The target is a C-methyltransferase domain-containing protein from the PVC group.

Target sequence: MRKSEYTEGSNDFSTYLEFAQRIERMKETNVAYIKENKSKDRRIFGFGAPAKGNTLLNYFGIGTEYVDYLVEKNQLRNGLYSPGMHIPIVIEDEFDKTPDIYYVLAWNFKKEILAKNKHLLGKGVEFYFPVNPEFL

Starting binder: MSEEEEEEEEARKFFRILAKFIKENYDDEDGILILIAVSEYIIRYLKTGDSEELRKAYKIFLEKWKEFEEEEQ

All structures and effects described here come from computation, and none has been measured experimentally.

## Variant 1: I22V and E40K

The binder's I22, on helix 1, rests against target T15, Y16 and F19, while its E40, on helix 2, only grazes target Y59. Here's my read on I22V with E40K: probably a loss in predicted affinity. The model no longer settles on a reliable complex. Valine may be too short to reach the aromatic rings, or the charge reversal may be unwelcome, but the pair doesn't tell us which. We keep the starting design.

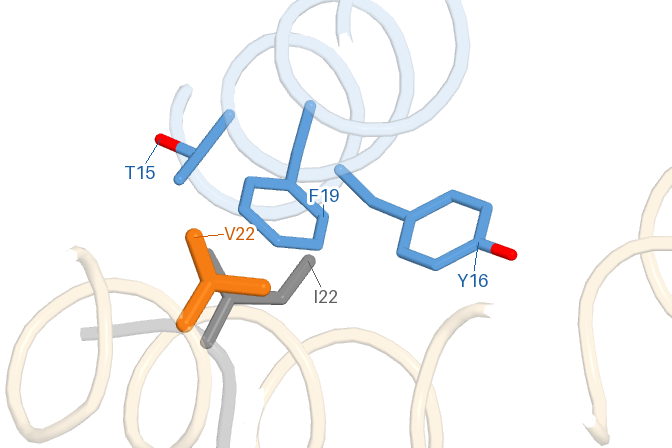
I22V beside target T15, Y16 and F19, with the old side chain gray, the new one orange and target residues blue. The close-ups each come from a single predicted structure, whose polar contacts are dashed; some don't hold up in repeat predictions, and the text doesn't count them.

## Variant 2: F15L

On helix 1, the binder's F15 lies against target D12, F13 and Y16. Think of F15L as a predicted downgrade to binding, so F15 stays. The binder's placement becomes uncertain. Leucine is still hydrophobic, but it probably can't replace a broad, flat ring among the target's aromatics.

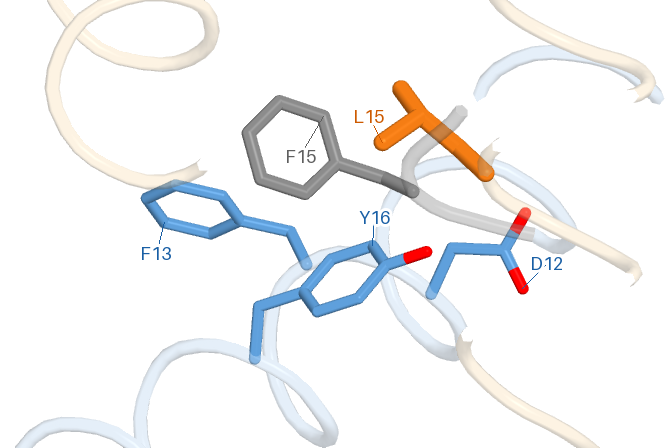
F15L with target D12, F13 and Y16.

## Variant 3: I42F

The binder's I42 reaches from helix 2 to target Y16. The I42F change is predicted to hurt binding, and we drop it. No dependable binding mode emerges. I suspect a rigid ring is too bulky for the space beside Y16.

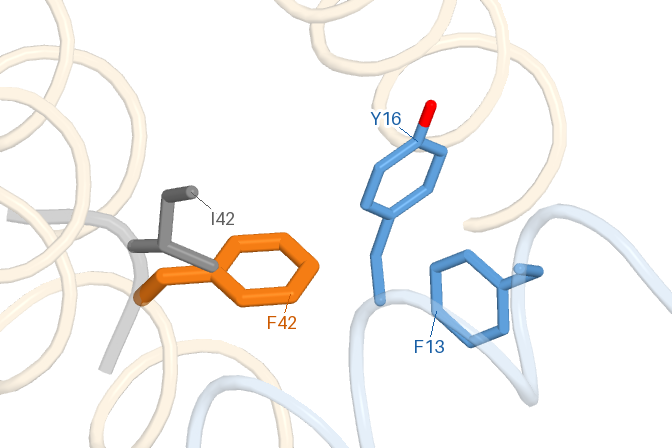
I42F with target F13 and Y16.

## Variant 4: I32A

Near the start of helix 2, the binder's I32 contacts target F19 and V131. My read on I32A is a probable loss in computed affinity. Again the complex is poorly defined. A lone methyl group presumably can't span the gap between those hydrophobic residues. The starting design remains the best so far.

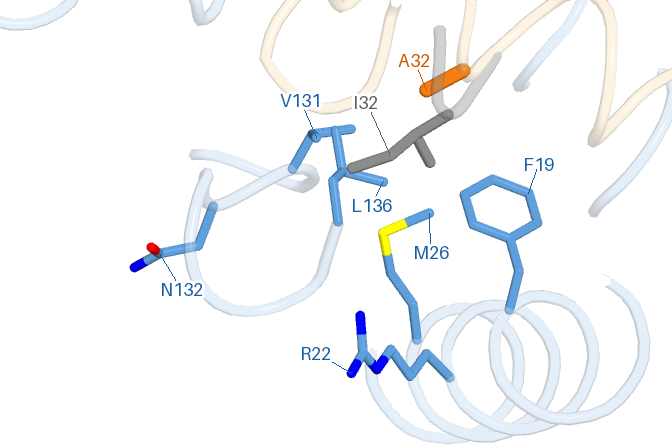
I32A with target F19, R22, M26 and V131.

## Variant 5: E40P

This mutation replaces the binder's E40, which brushes target Y59, with proline. Think of E40P as an expected upgrade to binding, and the new best design so far.

P40 has no consistent target contact in this model. Elsewhere, binder F68 comes against target K52, and binder R16 loses its salt bridge to target D12. Those contacts don't readily explain the gain. Proline usually strains the middle of a helix, so it may adjust how helix 2 lies, or shedding a charge beside Y59 may be what counts.

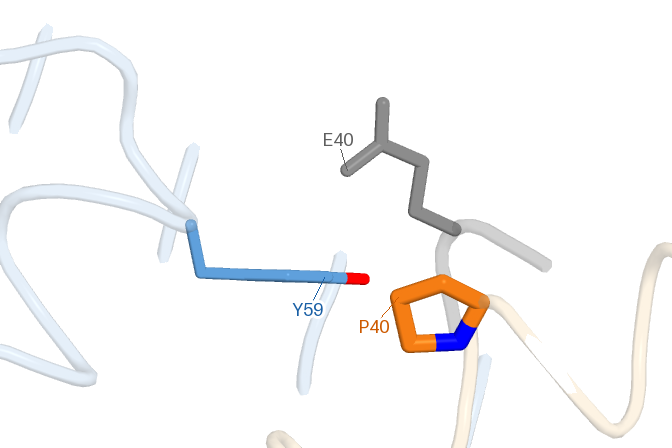
E40P with target Y59.

## Variant 6: Y26G

The binder's Y26, in the loop after helix 1, leans on target R22 and hydrogen-bonds to it through the backbone. The Y26G change helps predicted binding, and we carry it forward with P40.

Glycine keeps the hydrogen bond, which needs no side chain. Binder R16 now touches target D12, and binder L33 reaches target T55. Glycine allows backbone angles that other residues resist, so the loop may relax and let both helices seat better.

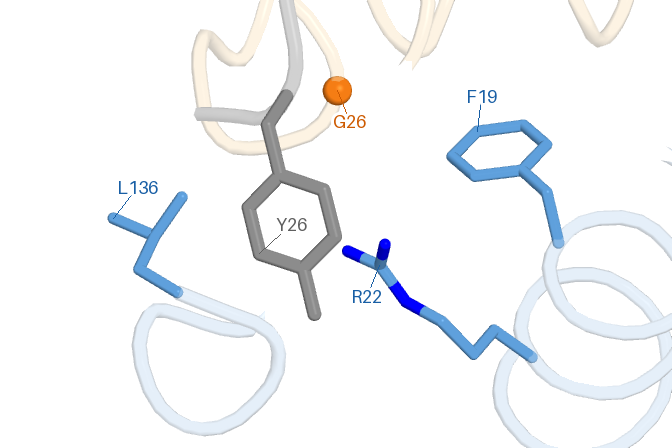
Y26G with target F19, R22 and L136.

## Variant 7: K23S and L35M

The binder's K23, on helix 1, skims target T15, and its L35, on helix 2, sits against target F19. I read K23S with L35M as probably making no real difference to predicted affinity, and neither is kept.

S23 has no lasting target contact, while M35 reaches both Y16 and F19. The effects could be negligible or could cancel.

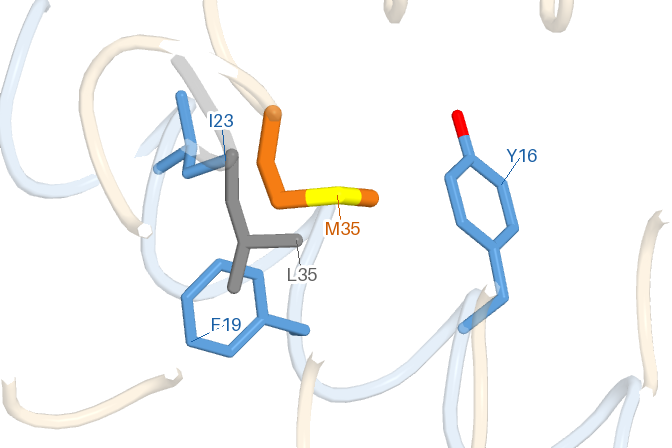
L35M with target Y16, F19 and I23.

## Variant 8: A19Y

The binder's A19, on helix 1, is tucked against target D12 and T15. Think of A19Y as a downgrade to modelled binding, so we keep alanine. Tyrosine touches the same residues and finds no new partner. The helices probably approach too closely here to accommodate a ring comfortably.

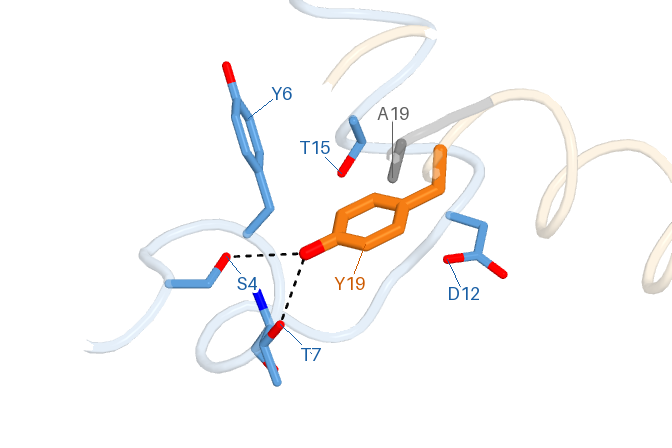
A19Y with target Y6, D12 and T15.

## Variant 9: K23R and L35M

We start again from binder K23, at the edge of target T15, and binder L35, against target F19. The combined K23R and L35M change is predicted to help binding, and both join the best design so far.

M35 again spans target Y16 and F19, R23 lightly touches target D12 and T15, and binder I32 loses contact with F19. This variant differs from variant 7 only at position 23, so arginine appears preferable to serine, perhaps because its positive charge reaches toward D12. Methionine's own contribution remains unresolved.

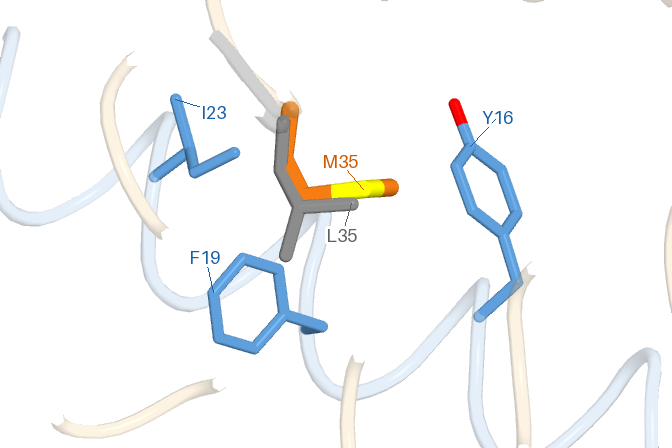
L35M with target Y16, F19 and I23.

## Variant 10: R12M and F15V

Both sites are on binder helix 1, where R12 now has no persistent partner and F15 lies against target F13 and Y16. Here's my read on R12M with F15V: probably a large loss in predicted affinity.

The model can't place the binder with any certainty, and we discard both. Since leucine at 15 was already unfavorable, the missing ring is my main suspect, though R12M may contribute.

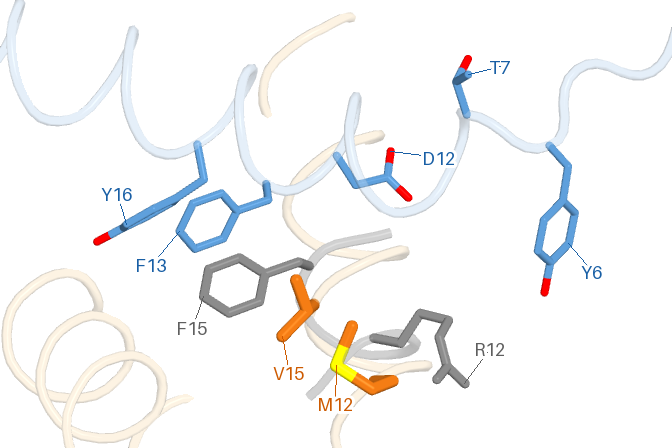
F15V and R12M with target Y6, D12, F13 and Y16.

## Variant 11: Y45F

The binder's Y45, on helix 2, makes no regular contact with the target. Think of Y45F as a neutral mutation for predicted binding, and one we don't keep. Phenylalanine doesn't engage the target either, so the hydroxyl seems dispensable. A salt bridge appears between binder R23 and target D12, without evident benefit.

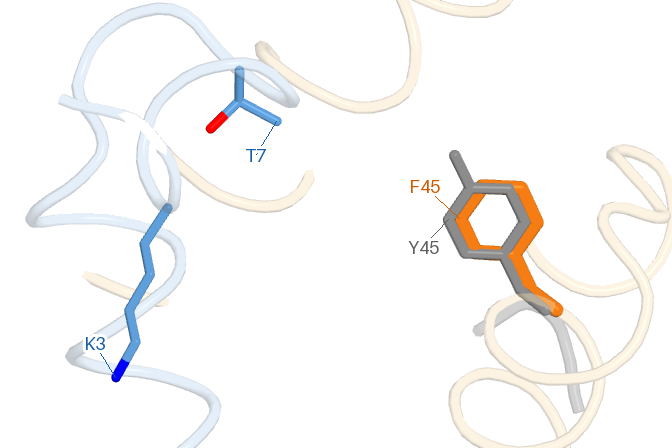
Y45F with target K3 and T7.

## Variant 12: I32W

In the best design so far, binder I32 rests on target V131. The I32W change hurts computed binding, so isoleucine stays.

Tryptophan contacts target F19, R22, I23 and M26, but gives up V131. Touching more of the target needn't mean fitting it better. With alanine also unfavorable, I infer that this site suits a medium-sized hydrophobic side chain.

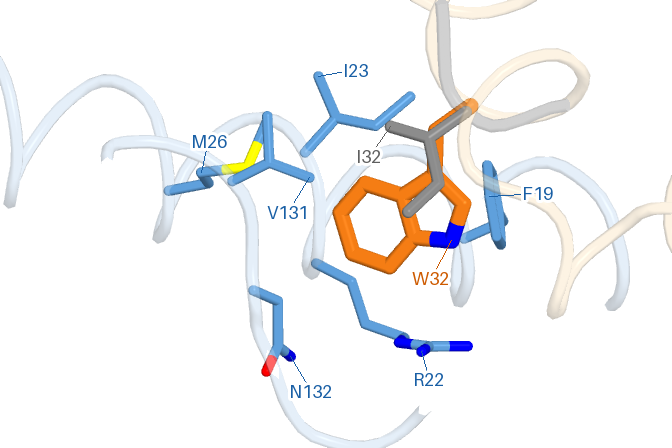
I32W with target F19, R22, I23, M26 and V131.

## Variant 13: L18R and S51M

The binder's L18, on helix 1, just reaches target Y16, while its S51, on helix 3, has no stable target contact. My read on L18R with S51M is a probable large drop in predicted affinity, and neither is retained.

R18 lies against Y16, M51 finds no partner, and the binder shifts. Binder R12, A19 and E29 pick up target F13, Y16 and N108, respectively, while binder I22, E29 and L33 lose target T15, V131 and T55. A charge in the hydrophobic cluster could cause this, though M51 might also disturb the binder's fold.

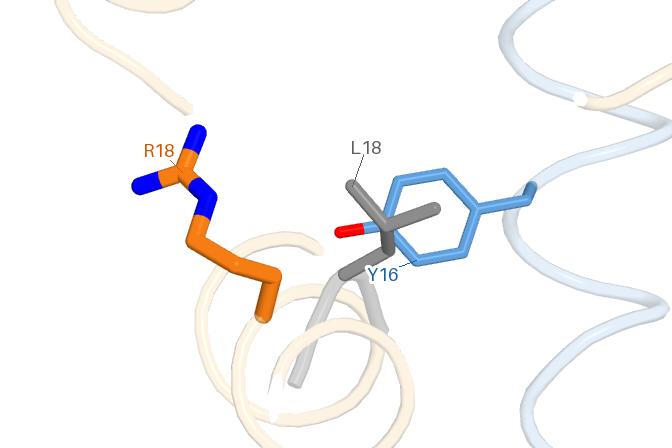
L18R with target Y16.

## Variant 14: L33V and S39A

On binder helix 2, L33 contacts target K52, T55, L56 and W107, and S39 now sits against target Y59. Think of L33V with S39A as a predicted upgrade to binding. Both go into the best design so far.

V33 lets go of L56 but keeps the others, and A39 stays on Y59. Binder D30 gains hydrogen bonds to target W107 and N108, and binder I32 reaches target M26. The shorter valine may let the helix settle closer, and alanine favors helices and suits an aromatic neighbor. I can't assign the gain to either alone.

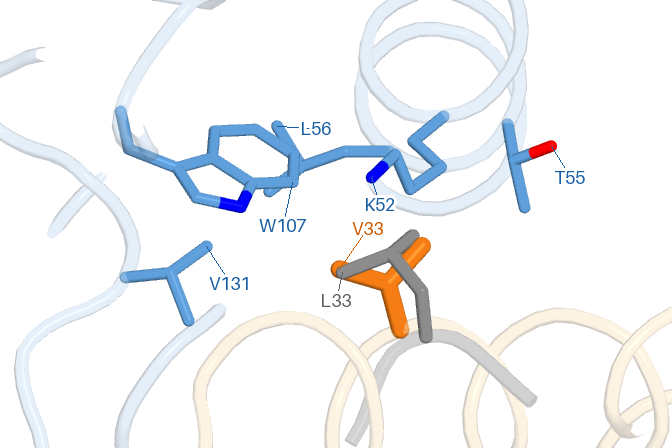
L33V with target K52, T55, L56 and W107.

## Variant 15: A19S

This mutation adds a hydroxyl to binder A19, which sits against target D12 and T15. The A19S change is expected to be neutral for binding, and alanine is retained.

Serine keeps those contacts and hydrogen-bonds to D12. Farther away, binder F68 touches target K52, binder E72 forms a salt bridge with it, and binder E71 hydrogen-bonds to the backbone of target A51. The new polar bonds may only repay the cost of displacing water. Unlike tyrosine, serine seems small enough to fit.

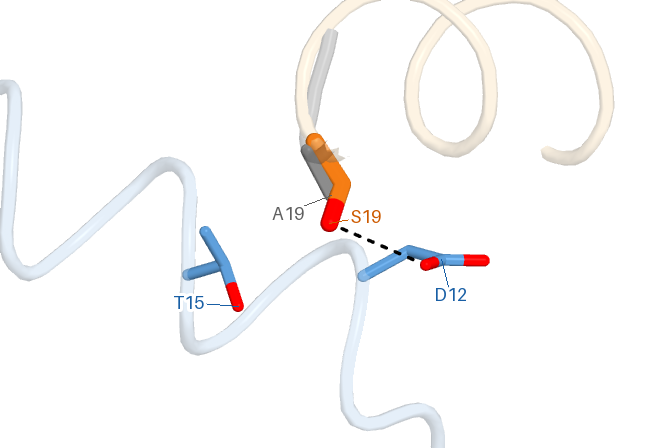
A19S with target D12 and T15.

## Variant 16: E8S and D27V

The binder's E8, on helix 1, touches target M1, and its loop residue D27 forms a salt bridge with target R22. Here's my read on E8S with D27V: probably a large loss in computed affinity, so we keep neither.

No trustworthy complex results. Valine can't pair with R22 and may suit the turn poorly, which makes D27V the likelier cause, but E8S isn't excluded.

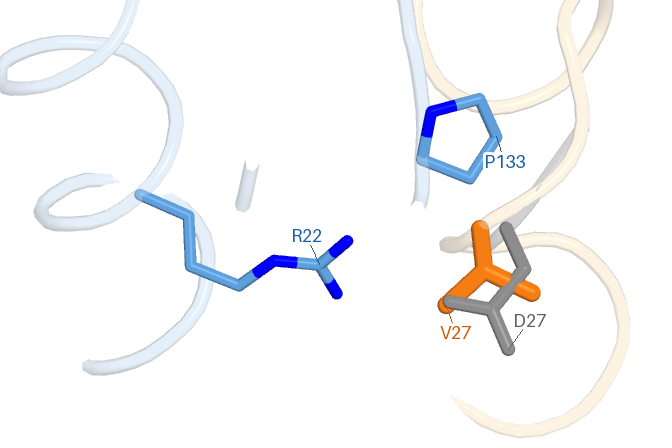
D27V with target R22 and P133, with the variant laid onto the earlier design's pose.

## What the target wants

The best design overall is variant 14, carrying K23R, Y26G, L33V, L35M, S39A and E40P. It is predicted to bind far better than the starting design, with a confidently modelled interface.

Final binder: MSEEEEEEEEARKFFRILAKFIRENGDDEDGIVIMIAVAPYIIRYLKTGDSEELRKAYKIFLEKWKEFEEEEQ

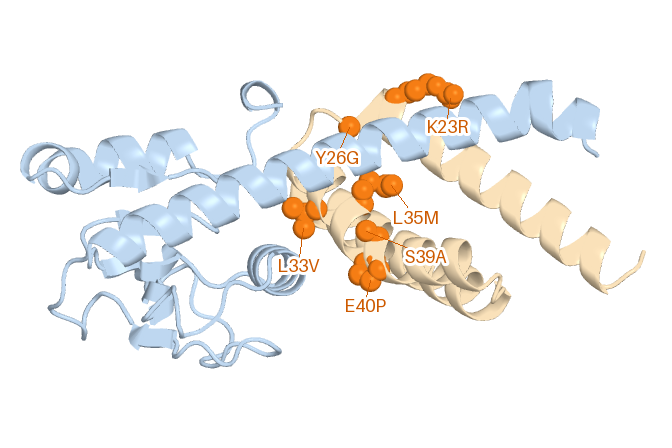
The final complex, with the target pale blue, the binder pale orange and side chains that differ from the start as orange spheres.

The predictions favor hydrophobic cover for target F13, Y16 and F19, supplied by binder F15, L18, I22, M35, I42 and L46. Size matters: an aromatic ring is preferred at binder position 15, isoleucine over phenylalanine at 42, and a small residue at 19, facing target D12 and T15. Along helix 2, the favored arrangement has a medium-sized I32 against target F19, M26 and V131, V33 against target T55 and W107, and I36, A39 and P40 against target Y59.

Around that core, the models favor complementary charges: binder R16 and R23 near target D12, binder D27 at target R22, and binder D30 and E71 at target K52. D30 also bonds to target W107 and N108, and glycine suits the binder's loop at 26.

The predictions argue against large rings at binder positions 19, 32 and 42, and against shrinking F15 or I32. Less certainly, since these mutations came in pairs, they also discourage shortening I22, putting a positive charge at 18 or 40, and removing the acid at 27.